# Edits to a helical minibinder against a DUF4376 domain protein

A tryptophan stands out on one helix of the target, a DUF4376 domain-containing protein from Accumulibacter sp. It lies in a largely helical site, faced by the two helices of a 67-residue minibinder. Every structure and binding outcome in this document comes from computation rather than experiment.

Target sequence: MRYAFFSGGRIDSAHDDDTIGELPAGAVALSDSQWENRFALRMQSGQLVACSPQDLLTLAEAKAQQIGVLAASYQSAILQPVTFTSQAGVAKSYQSDPQTVANLQAMIAAFTSAKATPTGFYWVAADNSQVPFSFADLLGLAAALGAQGWSAFQHLQTQKAAVLAASTVAAVLSVTW

Starting binder sequence: DDDDDDDDDDIQQFQMQMMPLMIAAFRVEESMDKDDDDGDDDDADIRKIIDEMFKMMDEMMYMLKNQ

A model of the two together, with the target as the first chain:
């Protein structure tokens, strides 16, 4: 069964559950067509109506929504693998997740006094290959990770400023990642 | 209307994400400044990378000071 809950005339949640025989209390059944367009549905005077999202947003609501969309795009961007070429000339992509960043910082700290990695030391690329890494390579990867995060953050701030400066809902919604 | 918080969460998240990398860069720089070993020349590649990281950090600090 496909159904949704509404609060304040707006969709609160939508569910596609084939295991139930009857609707939960307060649920509104959706046809296949309504399900496909569920985010444009509103409850007005006890009836489901399809409206453009723009027609139902104030300017302030549009700005808050779009800033949220841009923040999610930023978080996705900083999780993308980073390309980096080692001193030995091996070009690979490396994971940029927080655990990898923490591990990288720990390895840099461990080798900072010697400014050298042990014989046979390697870093694992996103394709699971083992790449020989010098101490300079650990720092170079850290710099590449930092550059990706900084670039994404600057873009986020630029796009947020454009959202805040816009004077119409259409202009707000046109500010994309 | 009770939700009037500004959105400094992304700034705080950015600062927390960059902090491990910034700490690492500071410690390496400090180690290079204190290292007077007669048989241990600074790796020019290490110095170049550290200088680039500090330049990027200066740009971050300027932006976060908010102009």
């Amino acid at each position: 069964m496909r159904y949704a809950f509404f609060s304040g005339g707006r969709i609160d949640s939508a569910h596609d559950d084939d295991t139930i025989g009857e609707l939960p209390a307060g649920a509104v059944a959706l046809s296949d067509s309504q399900w496909e367009n569920r985010f444009a549905l509103r409850m007005q005077s006890g009836q489901l109506v399809a409206c453009s999202p723009q027609d139902l947003l104030t300017l302030a609501e549009a700005k808050a929504q779009q800033i949220g969309v841009l923040a999610a795009s930023y978080q996705s961007a900083i999780l993308q693998p980073v390309t980096f070429t080692s001193q030995a000339g091996v070009a690979k992509s490396y994971q940029s997740d927080p655990q990898t960043v923490a591990n990288l910082q720990a390895m840099i700290a461990a080798f900072t006094s010697a400014k050298a990695t042990p014989t046979g030391f390697y870093w694992v690329a996103a394709d699971n290959s083992q790449v020989p890494f010098s101490f300079a390579d650990l720092l170079g990867l850290a710099a590449a990770l930092g550059a990706q995060g900084w670039s994404a953050f600057q873009h986020l701030q630029t796009q947020k400023a454009a959202v805040l400066a816009a004077s119409t809902v259409a202009a707000v919604l046109s500010v994309t990642w | 209307d009770d939700d009037d918080d500004d959105d400094d969460d992304d700034i705080q998240q950015f600062q927390m994400q960059m902090m491990p990398l910034m700490i690492a860069a500071f410690r390496v720089e400090e180690s290079m400044d204190k290292d007077d070993d007669d048989g241990d020349d600074d790796d020019a590649d290490i110095r170049k990378i550290i200088d680039e990281m500090f330049k990027m950090m200066d740009e971050m600090m300027y932006m976060l000071k908010n102009q």

All edits are to the binder. Each trial is made from, and compared with, the parent sequence, meaning the best design up to that point.

## 1. D10N and L21A

The predicted outlook for D10N with L21A is strongly negative. In the parent sequence, helix 1 uses Asp10 to form a salt bridge with target Lys160, hydrogen-bond to Gln157 and touch Leu156, while binder Leu21 rests against target Ala142 and Leu145. The variant cannot be placed reliably. Asparagine removes a charge and alanine removes nonpolar bulk, so either could be responsible.

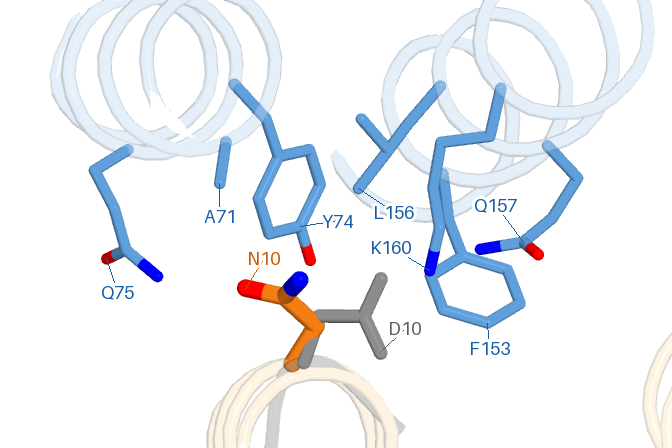
D10N near target Leu156, Gln157 and Lys160, with the old side chain gray, the new one orange and target residues blue. Only one of the repeated predictions is pictured each time, with dashes for its possible hydrogen bonds; only those that persist from model to model count as bonds in the text.

## 2. I49M and L64I

Once I49M and L64I are in place, the binder is expected to bind much more loosely. On helix 2, Met49 keeps isoleucine's contacts with target Leu139 and Gly140 but loses Ala136. Binder positions 64 and 11 both lose contact with target Phe153. Both edits preserve nonpolar character, which suggests that shape matters at one or both positions.

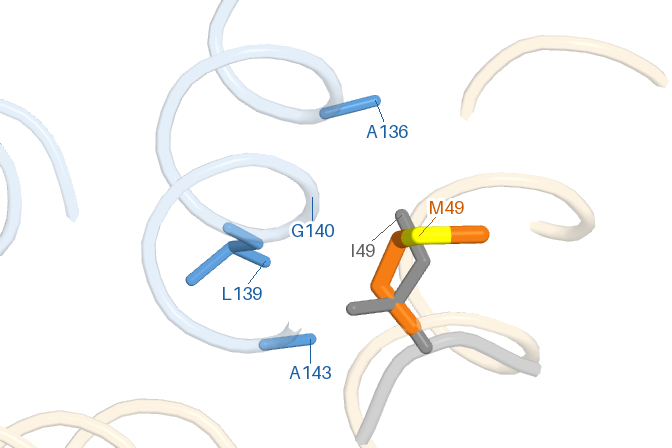
I49M with target Ala136, Leu139, Gly140 and Ala143.

## 3. F14E

For F14E, the modelled consequence is that binding worsens sharply. Binder Phe14 lies against the rings of target Trp150 and Phe153, whereas the glutamate variant has no dependable bound arrangement. A carboxylate probably cannot replace that broad nonpolar contact, and would be costly to shield from water.

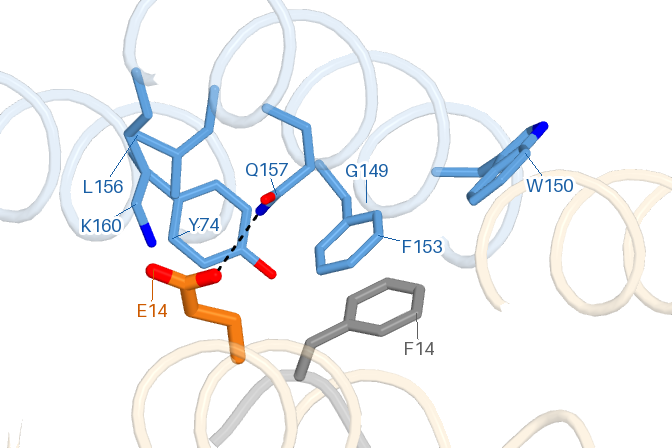
F14E with nearby target residues, including Gly149, Trp150 and Phe153.

## 4. I11T and F14W

The prediction for I11T with F14W is greatly reduced binding. Binder Thr11 only grazes target Phe153, which isoleucine contacts steadily. Trp14 keeps target Trp150 and Phe153 and adds Gly149, and the backbone of binder Pro20 gains a hydrogen bond to target Gln105. These gains may be outweighed by thinner packing at 11 or an oversized ring at 14; the trial cannot separate the two.

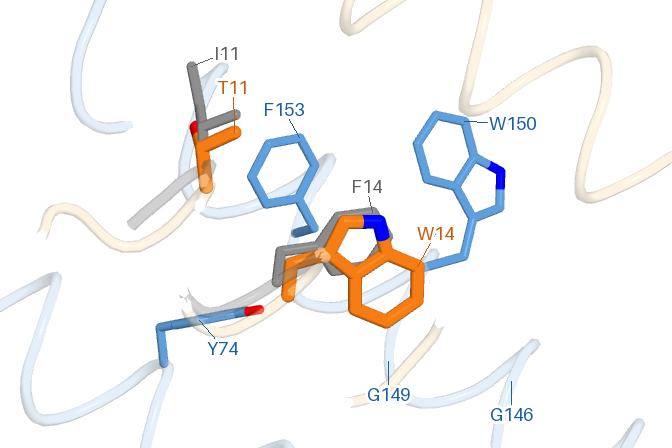
F14W and I11T with target Gly149, Trp150, Phe153 and their neighbours.

## 5. M56R

The computed outlook for M56R is very unfavorable. Binder Met56, on helix 2, covers target Gly146 and Ala147 and adjoins Trp150. With arginine, no credible complex emerges. Such small target residues leave a shallow surface that plausibly suits a flexible nonpolar chain but offers no counter-charge for arginine.

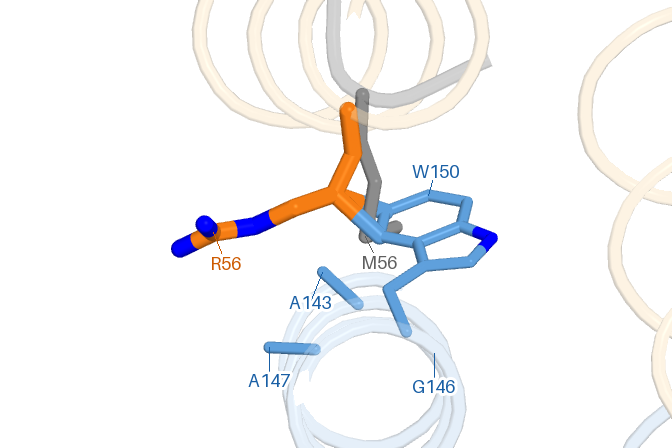
M56R with target Ala143, Gly146, Ala147 and Trp150.

## 6. I11F

With I11F in place, the binder is predicted to bind more loosely. Phe11 touches target Phe153, as isoleucine does. Elsewhere, binder Met63 loses Phe153 and the binder's Pro20 backbone gains a hydrogen bond to target Gln105. The contacts do not settle the cause, although both this larger ring and the smaller threonine may fit less well than isoleucine.

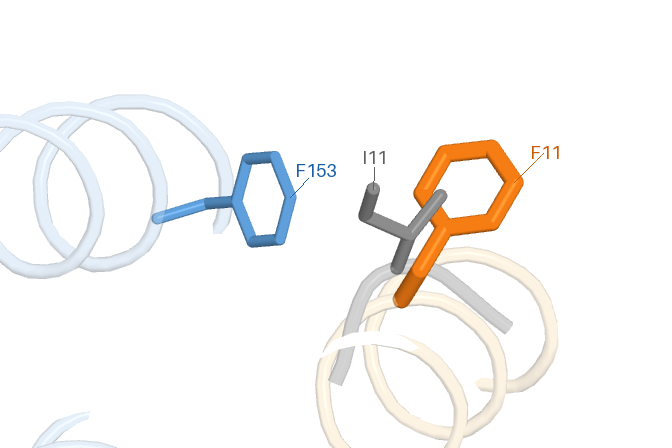
I11F beside target Phe153.

## 7. I49R and L64S

Under I49R and L64S together, modelled binding deteriorates severely. The parent sequence sets Ile49 against target Ala136, Leu139 and Gly140, and Leu64 against target Phe153. The variant's position on the target is uncertain. A charge at one nonpolar patch and a small polar group at another could each be damaging.

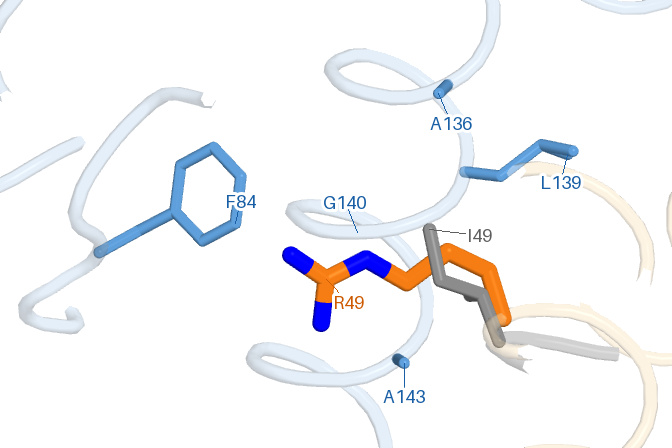
I49R with target Phe84, Ala136, Leu139, Gly140 and Ala143.

## 8. I46L and M60S

The predicted call on I46L with M60S is a large loss of binding. On helix 2, Leu46 retains target Phe135, Ala136 and Leu139 and adds Lys115, while binder Asp45 loses its hydrogen bond to target Gln87. Binder Ser60 still touches target Trp150, but presumably covers less of the ring than methionine. Neither edit can be blamed individually.

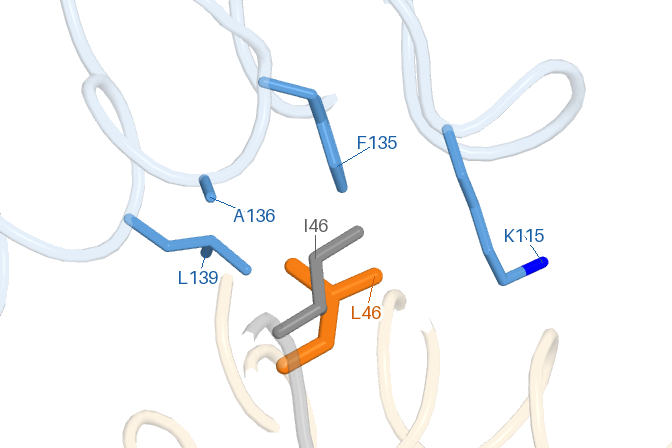
I46L with target Lys115, Phe135, Ala136 and Leu139.

## 9. A24F

The modelled outlook for A24F is negative. Ala24, on binder helix 1, touches target Ile108, and phenylalanine extends to Gln105 and Ala109 as well. On helix 2, however, Ile50 loses target Leu139 and Met63 loses target Phe153. The bulky ring may shift how the binder sits, trading a local gain for a poorer fit elsewhere.

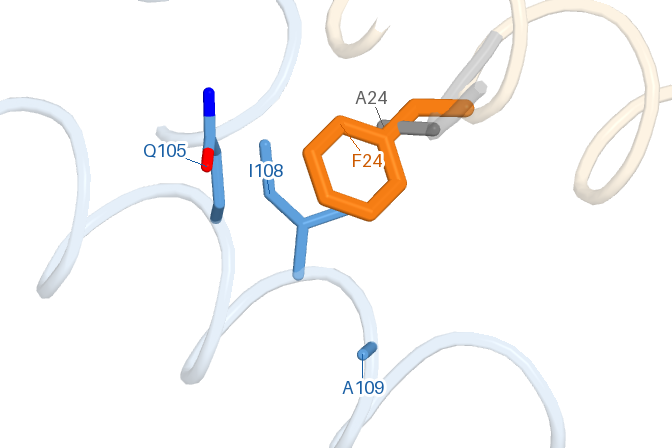
A24F with target Gln105, Ile108 and Ala109.

## 10. I46D

Once I46D is introduced, the binder is expected to hold the target far more loosely. Binder Asp46 remains against target Phe135 and Leu139 but loses Ala136, and forms no salt bridge with nearby Lys115. A short, charged side chain beside these nonpolar groups probably gives up its hydration with little in return.

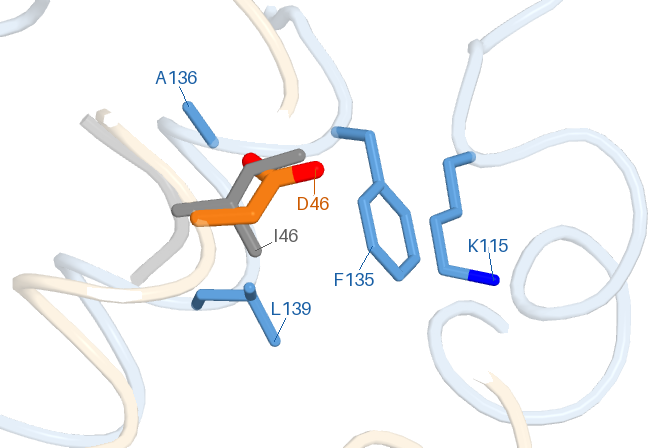
I46D with target Lys115, Phe135, Ala136 and Leu139.

## 11. L21I

For L21I, the computed consequence is that binding improves. Binder Ile21 keeps target Leu145 but no longer touches Ala142, so the contacts alone do not explain the gain. Isoleucine has the same size and nonpolar character as leucine, and its branch nearer the backbone may simply fit better. L21I is carried forward into the parent sequence.

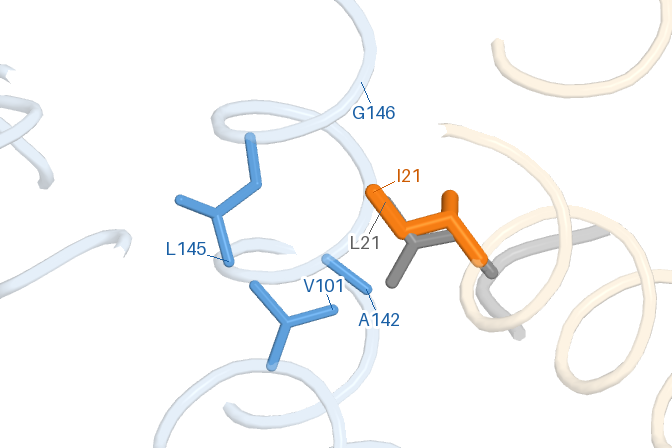
L21I with target Val101, Ala142, Leu145 and Gly146.

## 12. I21K

The prediction for I21K is a steep reduction in binding. Binder Ile21 meets target Leu145, whereas the lysine variant finds no well-defined placement. Lysine would bring a charge into nonpolar surroundings, so the position appears to favor a hydrophobic side chain.

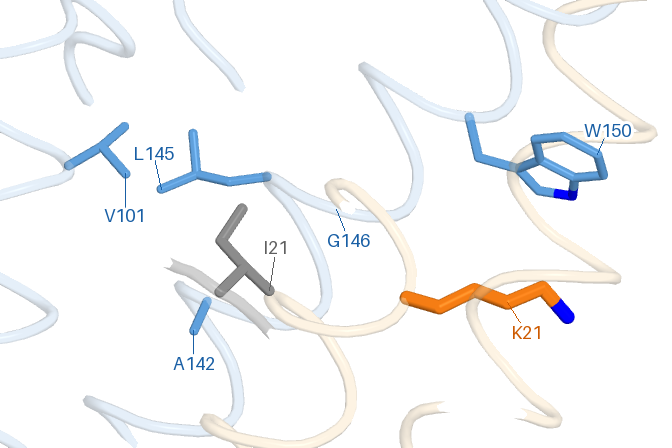
I21K, laid onto the earlier design's pose, with target Val101, Ala142, Leu145, Gly146 and Trp150.

## 13. F14S and M53V

The expected outlook for F14S with M53V is strongly negative. In the parent sequence, Phe14 meets target Trp150 and Phe153, and Met53 covers target Ala142 and Ala143. No trustworthy complex is obtained after both side chains shrink. Losing the ring is a plausible cause, given F14E, but valine's shorter reach could also contribute.

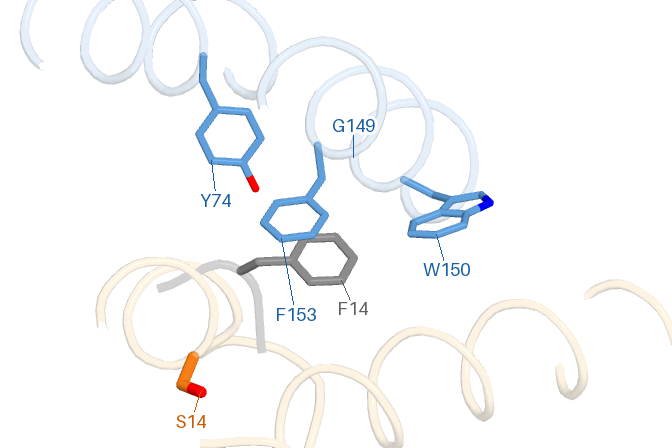
F14S, laid onto the earlier design's pose, with target Tyr74, Gly149, Trp150 and Phe153.

## 14. I23V

With I23V in place, the binder is predicted to bind about as before. Both isoleucine and valine at this helix 1 position merely brush target Gln105, so removing one carbon probably sacrifices little. The parent sequence keeps Ile23.

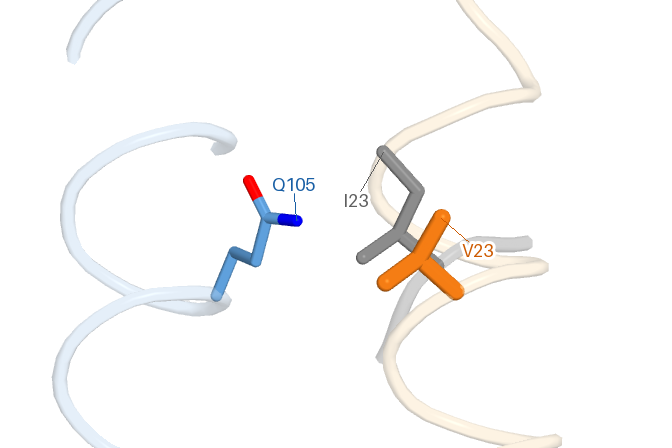
I23V beside target Gln105.

## 15. D6Y

Under D6Y, modelled binding holds roughly level. Asp6, in the binder's N-terminal loop, has no lasting contact with the target. Tyr6 reaches target Ala64 and Ile67 and makes a backbone hydrogen bond with target Lys160. Ordering a flexible, acidic segment may cost as much as these peripheral contacts provide. The edit is not retained.

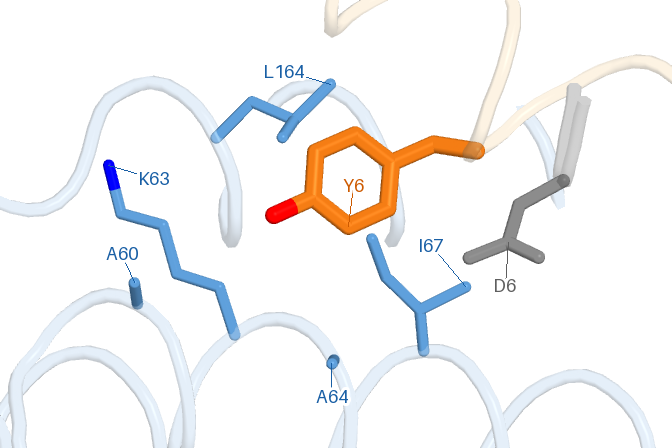
D6Y with target Ala60, Lys63, Ala64, Ile67 and Leu164.

## 16. M63F and Q67L

The predicted call on M63F with Q67L is enhanced binding. In the current parent sequence, Met63 touches target Trp150, Gln154 and Gln157; phenylalanine keeps these and adds Phe153. At the binder's C terminus, Leu67 settles against target Gln157, where glutamine has no stable contact. Binder Glu59 no longer rests against target Trp150. Broader nonpolar coverage around the aromatic pair may explain the gain, though neither edit is tested alone. Both are carried forward.

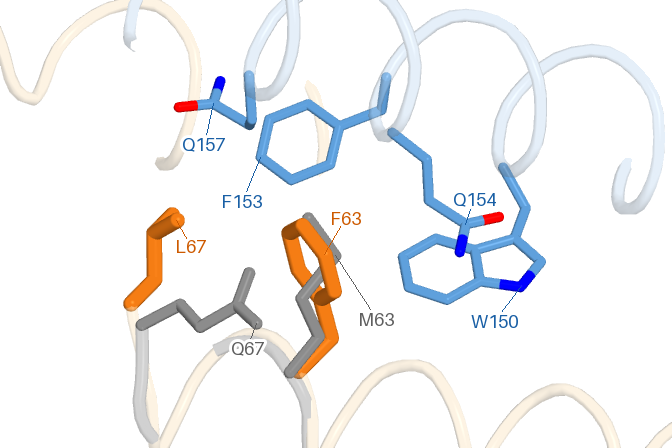
M63F and Q67L with target Trp150, Phe153, Gln154 and Gln157.

## 17. V28L

The computed outlook for V28L is unfavorable. On helix 1, Leu28 keeps valine's contacts with target Phe135 and Leu139 and adds Thr112 and Lys115. Binder Met53 and Glu59 also gain target Leu139 and Trp150, respectively. However, binder Pro20, Ile21 and Ala24 lose their respective target partners, Val101, Leu145 and Ile108. The longer side chain may prop the middle of helix 1 away from the target.

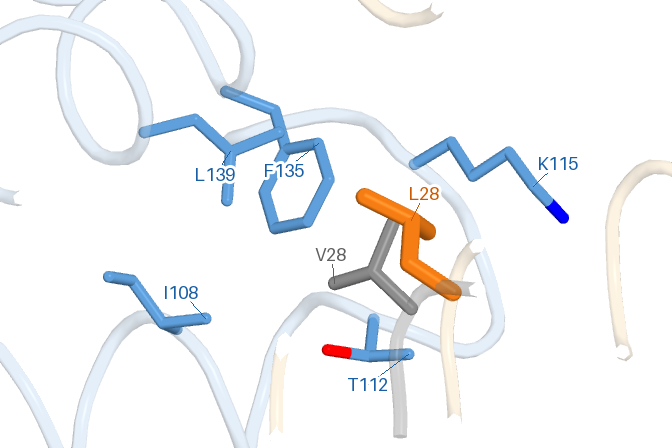
V28L with target Ile108, Thr112, Lys115, Phe135 and Leu139.

## 18. I46Q

Once I46Q is introduced, the binder is expected to bind much as before. Binder Gln46 preserves contact with target Phe135, Ala136 and Leu139, and replaces isoleucine's packing against Lys115 with a hydrogen bond to that residue's backbone. Binder Val28 gains target Thr112. Unlike aspartate, glutamine is neutral and apparently long enough both to pack and to satisfy its polar tip. The parent sequence keeps Ile46.

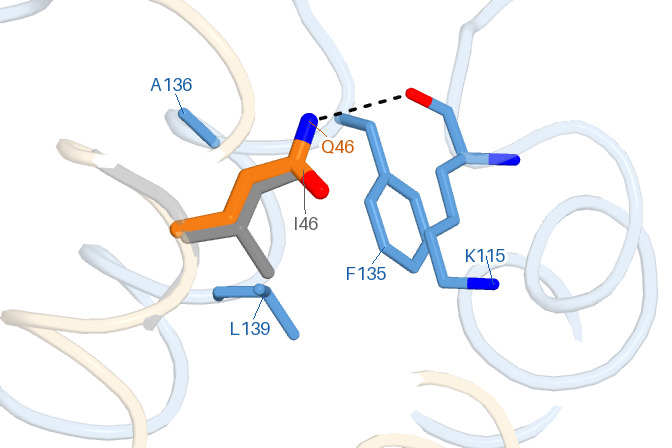
I46Q with target Lys115, Phe135, Ala136 and Leu139.

## The final design

The best design comes from trial 16 and carries L21I, M63F and Q67L. Its modelled interface is well defined, and its predicted binding is far better than that of the starting binder.

Final binder sequence: DDDDDDDDDDIQQFQMQMMPIMIAAFRVEESMDKDDDDGDDDDADIRKIIDEMFKMMDEMMYFLKNL

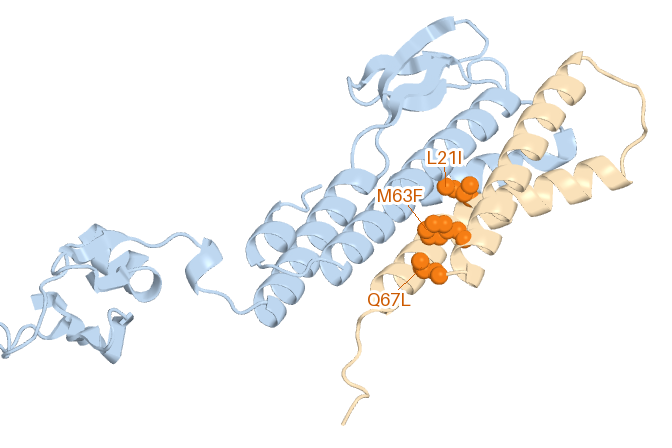
The whole final complex, with the target pale blue, the binder pale orange and side chains that differ from the start as orange spheres.

## What this target wants from a binder

The predictions favor nonpolar coverage of target Trp150 and Phe153, supplied by binder Ile11, Phe14, Met56, Met60, Phe63 and Leu64, with Leu67 alongside at target Gln157. Single edits support isoleucine at 11, phenylalanine at 14 and methionine at 56. Evidence for the others comes from paired edits.

Along the rest of the site, the models favor close fit over added bulk: binder Ile21 against target Leu145, a small Ala24 against Ile108, and a compact Val28 against Phe135 and Leu139. Binder Ile49 and Met53 cover neighbouring nonpolar surface, while position 46 accepts isoleucine or neutral glutamine. At the margins, the final model retains salt bridges from binder Asp10 and Asp35 to target Lys160 and Lys115, although their separate contributions are untested.

The predictions argue against glutamate at 14, lysine at 21, aspartate at 46 and arginine at 56, each of which brings charge to a nonpolar patch. They also disfavor the larger side chains tried at 11, 24 and 28, even where those reach more of the target. The peripheral edits at 6 and 23 make little computed difference.